# Side-chain changes in a minibinder against a phage head-tail joining protein

The binder covers a surface of the phage head-tail joining protein made up of its N-terminal segment, a short helix, and neighbouring strands and loops. Methionines and aromatic side chains lie there among several arginines.

Target sequence: MNCTNAMSRMNKRVTLQSLTQTEDGQGGFTDSWGNVASTWAEIMPMKGYERMQAMQLQTPLTHKVMIRYRAGVTNAMRLLYGERVLHIKEVINENEEGRFLRLLCVEKNPVS

Starting design, a helical minibinder of 89 residues: HLSKKERKRQRLRYMRQLRRLLKRVKRASRIYDRLFQRLDRIYNNNKGRMSKRQKRRVKRAEDIADRISMILMRWSFDIIEELAELAAQ

In silico complex, binder last:
Amino acid sequence: MNCTNAMSRMNKRVTLQSLTQTEDGQGGFTDSWGNVASTWAEIMPMKGYERMQAMQLQTPLTHKVMIRYRAGVTNAMRLLYGERVLHIKEVINENEEGRFLRLLCVEKNPVS
Amino acid sequence: HLSKKERKRQRLRYMRQLRRLLKRVKRASRIYDRLFQRLDRIYNNNKGRMSKRQKRRVKRAEDIADRISMILMRWSFDIIEELAELAAQ
Repeated sequence: MNCTNAMSRMNKRVTLQSLTQTEDGQGGFTDSWGNVASTWAEIMPMKGYERMQAMQLQTPLTHKVMIRYRAGVTNAMRLLYGERVLHIKEVINENEEGRFLRLLCVEKNPVS
Repeated sequence: HLSKKERKRQRLRYMRQLRRLLKRVKRASRIYDRLFQRLDRIYNNNKGRMSKRQKRRVKRAEDIADRISMILMRWSFDIIEELAELAAQ
């Protein structure tokens, strides 16, 4: 076993975004997505048993993402990967060391 | 052409080597994690006093340390999985 496989899997750059409200100058608000951080990620599609479980629970999860641990990551946030948008539905702190997060995500079409 | 006993001995020796590697990979991952955290602290504490060039240099170093730490963490999980497969033989 060597690190070549790990390098090929931890090779995605994603931007974490949070929803913010911006005043529109007319007494109302416009929702917008603001950048929180960019980080390295492993992005894996859900398949097999995991996909069947998600369908049974009526949860349309499409991807598992692993990133470095970061406080304040919530299911109100999303990830950008190029033009692709992955909405975070569940945040899992997968080990006791607190060094990474597993994010269960739904990919939606880009907003034009 | 190895006997069953010889194949088992080779497997156990390989597993021991993988366990030693795992310890080293996990240690290296933590070292780069600490470097990333140090660089992030430097950036956040000093960004108001930094030029655009200085910000880019620190941010690049931070991003590299982050990636190396995460690659090593991913590698440690792959080693654990291989050990589990070998133990099941």

All structures and binding outcomes here are computed rather than measured. Each trial makes one change to the current lead, initially the starting design, and is compared with it.

## Trial 1: M70D

Met70, on the binder's second helix, rests against target Met10, Ile67 and Arg68. Aspartate here is predicted to weaken binding greatly. The model cannot place the variant reliably, plausibly because a short, charged group replaces hydrophobic packing.

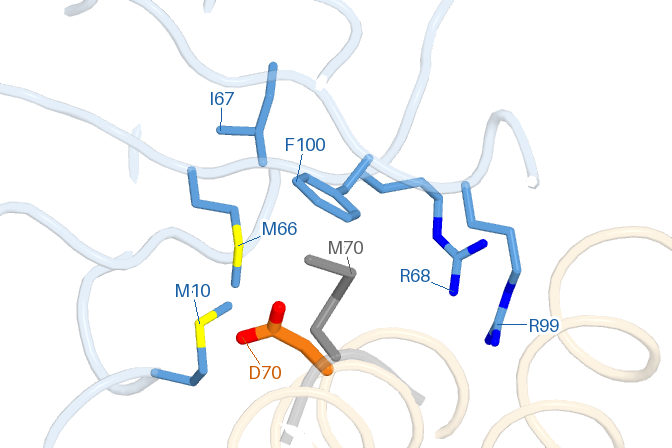
M70D laid onto the earlier design's pose, with the old side chain gray, the new one orange, and target residues including Met10, Ile67 and Arg68 blue. Dashes in these pictures mark polar contacts in a single prediction; some don't hold up in repeat predictions, and the text doesn't count them.

## Trial 2: R74W

Binder Arg74 touches target Ala6, Met10 and Met66, forms a salt bridge with Glu42, and lies against the like-charged Arg9. With tryptophan, the design is less likely to bind, by the model. No dependable pose emerges, and the rigid ring may be too bulky.

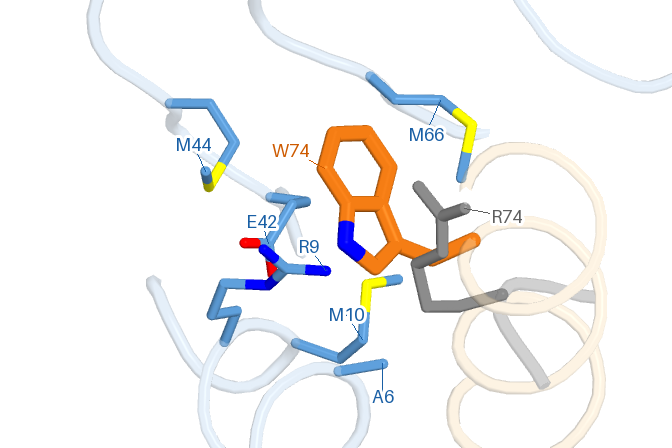
R74W among target Ala6, Arg9, Met10, Glu42 and Met66.

## Trial 3: F77V

Binder Phe77 leans on target Phe100. Valine leaves predicted binding about the same and is not kept. It still reaches Phe100, which suggests that a smaller hydrophobic group suffices.

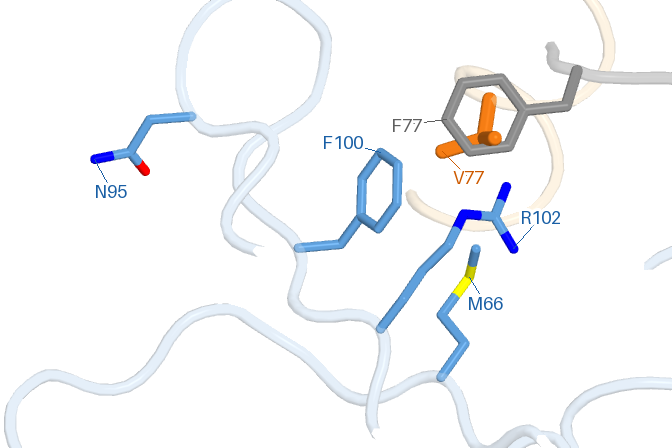
F77V near target Met66 and Phe100.

## Trial 4: R67K

Arg67, on the binder's second helix, lies against target Trp40. Lysine is predicted to strengthen binding, and this variant becomes the current lead. The Trp40 contact persists, while binder Arg30 no longer sits close to target Arg99. Reduced repulsion there may help, though the local contacts don't explain the gain.

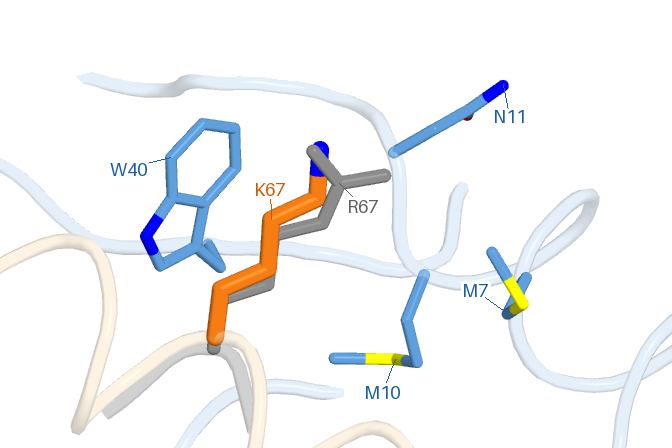
R67K beside target Met10, Asn11 and Trp40.

## Trial 5: D63S

Binder Asp63 makes a salt bridge with target Arg13 and a backbone hydrogen bond to target Trp40. Swapping in serine is predicted to destabilize the complex severely. The binding geometry becomes uncertain, perhaps because serine is too short to engage Arg13.

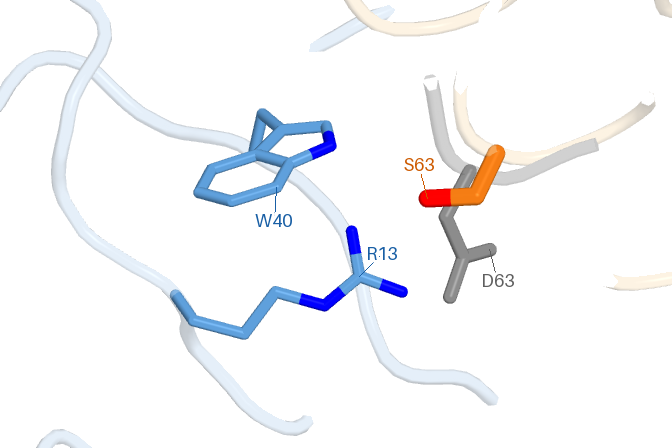
D63S with target Arg13 and Trp40.

## Trial 6: K67A

The current lead's Lys67 contacts target Trp40. By the model, trimming it to alanine makes binding far less likely. Alanine still touches Trp40 but presumably covers less of the ring. Binder Trp75 also loses its hydrogen bond to target Asn2, and new packing elsewhere does not compensate.

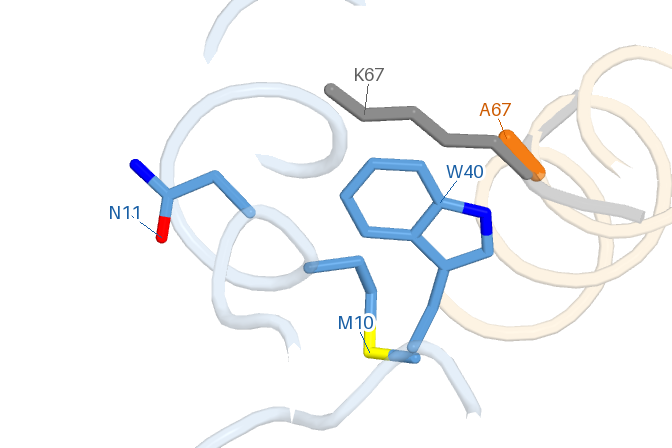
K67A next to target Met10, Asn11 and Trp40.

## Trial 7: M73L

Binder Met73 sits against target Arg99 and Phe100. Leucine is predicted to stabilize the complex and joins R67K in the current lead. It keeps both contacts and adds target Met66, so the branched, less flexible side chain may fit this patch more snugly.

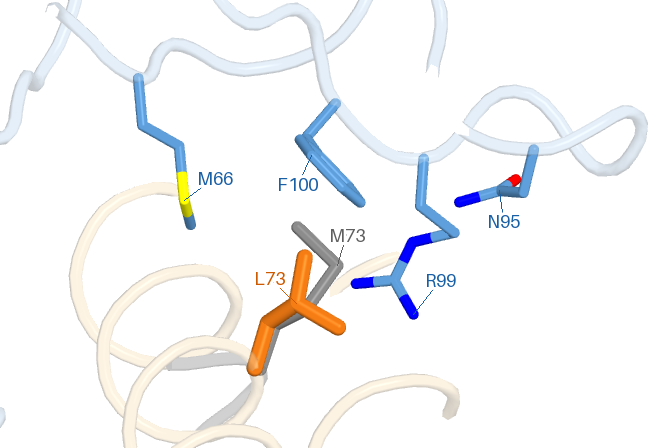
M73L among target Met66, Arg99 and Phe100.

## Trial 8: W75M

Binder Trp75 covers target Met1, Asn2 and Cys3 and hydrogen-bonds to the Asn2 backbone. The model predicts weaker binding with methionine. The new side chain touches target Cys3 and Ala6, and binder Ile79 picks up Met1, but these probably cannot replace the broad ring and its hydrogen bond.

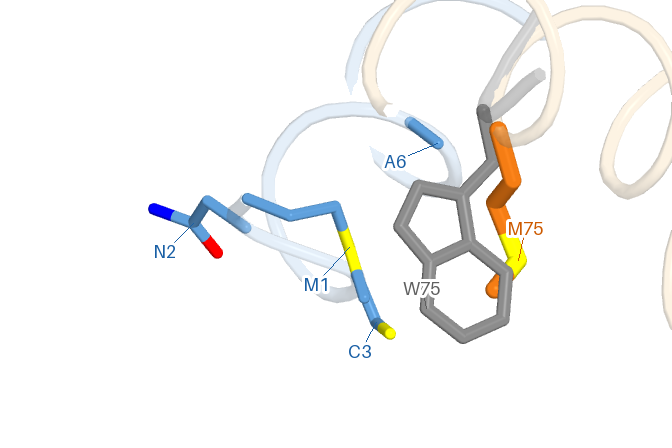
W75M by target Met1, Asn2, Cys3 and Ala6.

## Trial 9: K67H

In the current lead, Lys67 lies along target Asn11 and Trp40. Histidine makes little difference to predicted binding, so lysine stays. The ring keeps the Trp40 contact and hydrogen-bonds to the backbone of target Met10, apparently an even trade.

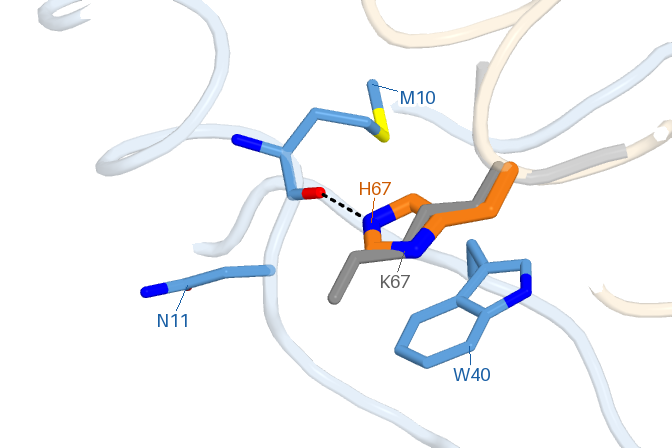
K67H alongside target Met10, Asn11 and Trp40.

## Trial 10: W75R

Arginine replaces binder Trp75, which spans the target's first three residues. This is predicted to weaken binding sharply. Arginine only grazes target Met7, and binder Ile71 loses contact with target Ala6. A flexible, charged side chain seems a poor substitute for the indole's flat surface.

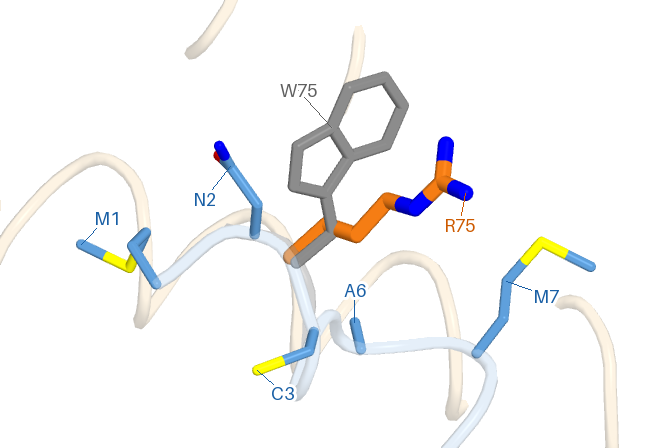
W75R near target Met1, Asn2, Cys3, Ala6 and Met7.

## Trial 11: D66E

Binder Asp66 nestles against target Trp40 and Arg68, forming a salt bridge with the latter. The glutamate variant is far less likely to bind, by the model, and has no trustworthy pose. Since the charge is unchanged, the extra methylene probably pushes the carboxylate out of position.

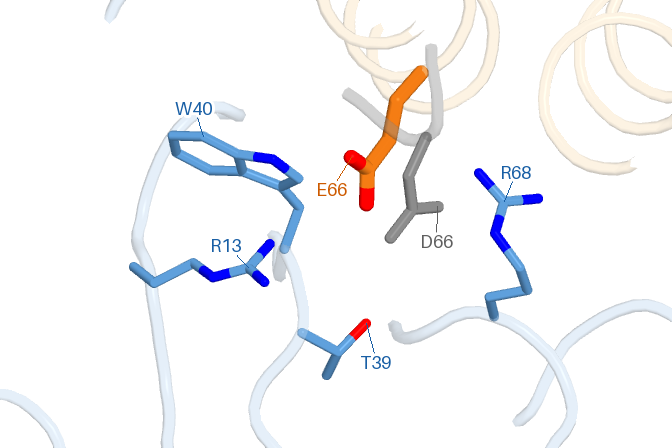
D66E with target Thr39, Trp40 and Arg68.

## Trial 12: R74N

The current lead's Arg74 contacts target Ala6, Arg9 and Met10 and pairs with Glu42. Asparagine is predicted to destabilize the complex greatly. The model settles on no clear arrangement, and a short amide likely supplies neither arginine's packing nor its salt bridge.

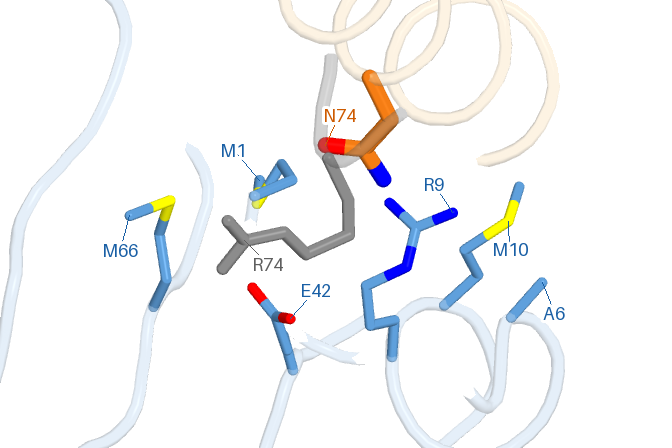
R74N beside target Ala6, Arg9, Met10 and Glu42.

## Trial 13: M70E

Binder Met70 now touches target Met10 and Arg68. Much weaker binding is predicted with glutamate, and the variant cannot be positioned with confidence. Together with M70D, this suggests that the site disfavors a carboxylate of either length, despite the nearby arginine.

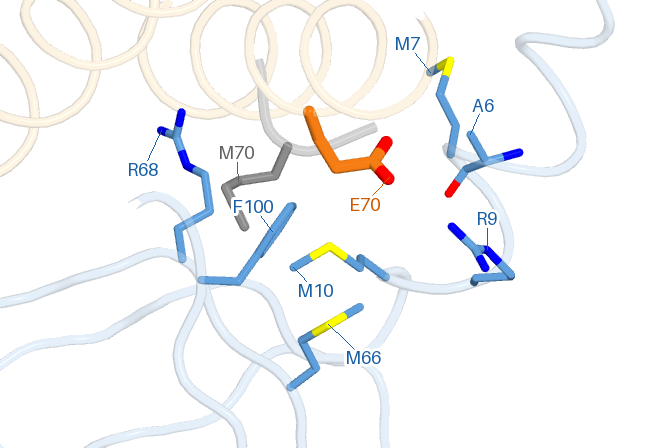
M70E among target Met10, Met66, Arg68 and Phe100.

## Trial 14: R74L

Leucine replaces binder Arg74, which pairs with target Glu42 and presses against Ala6, Arg9 and Met10. The change is predicted to strengthen binding and enters the current lead. Leucine contacts target Arg9, Met10, Glu42 and Met66. It plausibly outweighs the lost salt bridge by packing without repelling Arg9, where tryptophan seems too large and asparagine too polar.

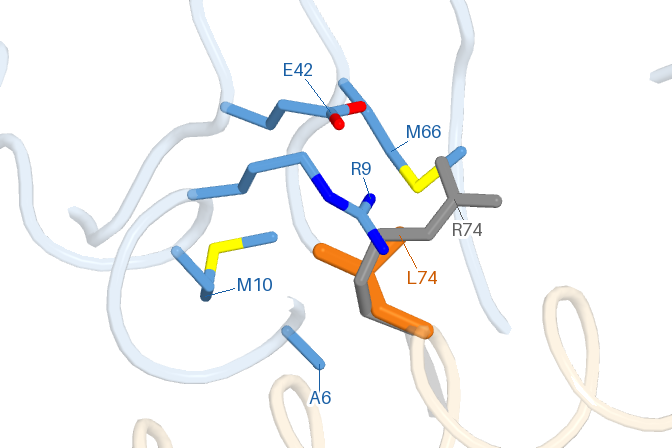
R74L with target Arg9, Met10, Glu42 and Met66.

## Trial 15: D63N

Binder Asp63 still pairs with target Arg13 and bonds through its backbone to Trp40. Predicted stability is essentially unchanged with asparagine, and aspartate is retained. Asparagine keeps the backbone bond and hydrogen-bonds to Arg13. Given the serine result, reaching Arg13 appears to matter more than carrying a charge.

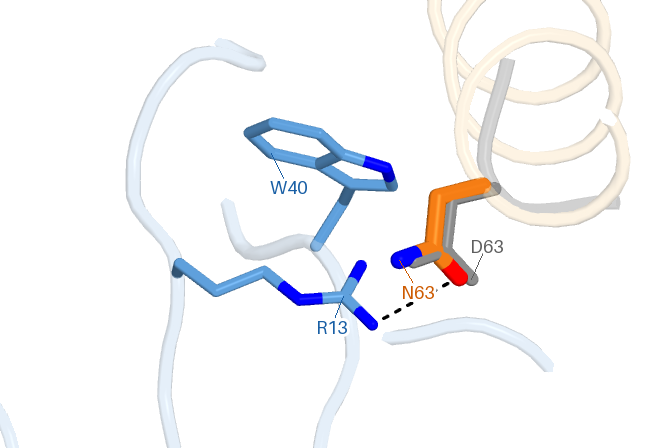
D63N next to target Arg13 and Trp40.

## Trial 16: D33S

Asp33, on the binder's first helix, forms salt bridges with target Arg68 and Arg99. Serine makes binding less likely, by the model. It offers just a hydrogen bond to Arg68, so lost charge pairing is the probable cost.

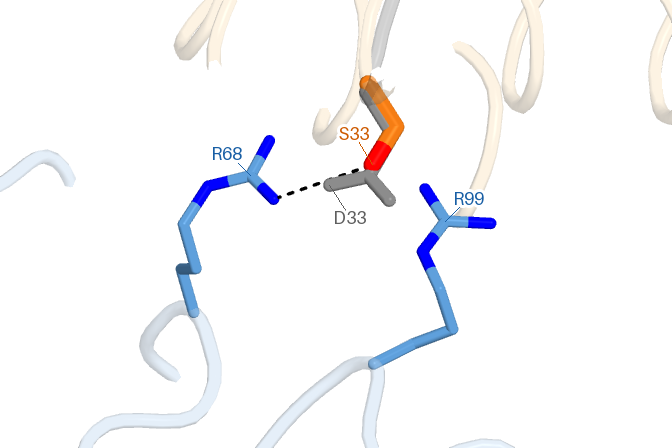
D33S beside target Arg68 and Arg99.

## The design with R67K/M73L/R74L

The best design overall carries R67K/M73L/R74L. By the model, it is far more likely to bind than the start, and its interface is predicted with confidence.

Final sequence: HLSKKERKRQRLRYMRQLRRLLKRVKRASRIYDRLFQRLDRIYNNNKGRMSKRQKRRVKRAEDIADKISMILLLWSFDIIEELAELAAQ

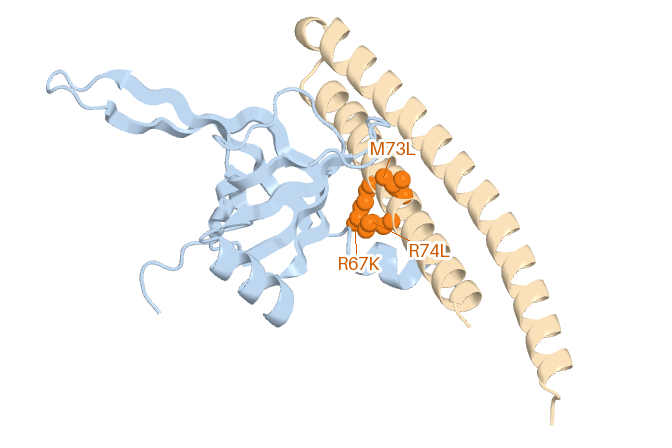
The whole final complex, with the target pale blue, the binder pale orange and the R67K/M73L/R74L side chains as orange spheres.

## What this target wants from a binder

The predictions favor a hydrophobic centre on the binder's second helix, with Met70, Leu73 and Leu74 facing the target's Met10, Met66 and Phe100 patch. Binder position 77 accepts phenylalanine or valine, while position 75 does best with tryptophan against the target's N-terminus. At binder position 67, lysine or histidine suits target Trp40, arginine less so, and alanine poorly.

Around that centre, the model favors polar partners for the target's arginines: binder Asp33 for Arg68 and Arg99, binder Asp66 for Arg68, and aspartate or asparagine at 63 for Arg13. It disfavors acids at 70, tryptophan or asparagine at 74, methionine and especially arginine at 75, serine at 33 or 63, and even the small extension to glutamate at 66.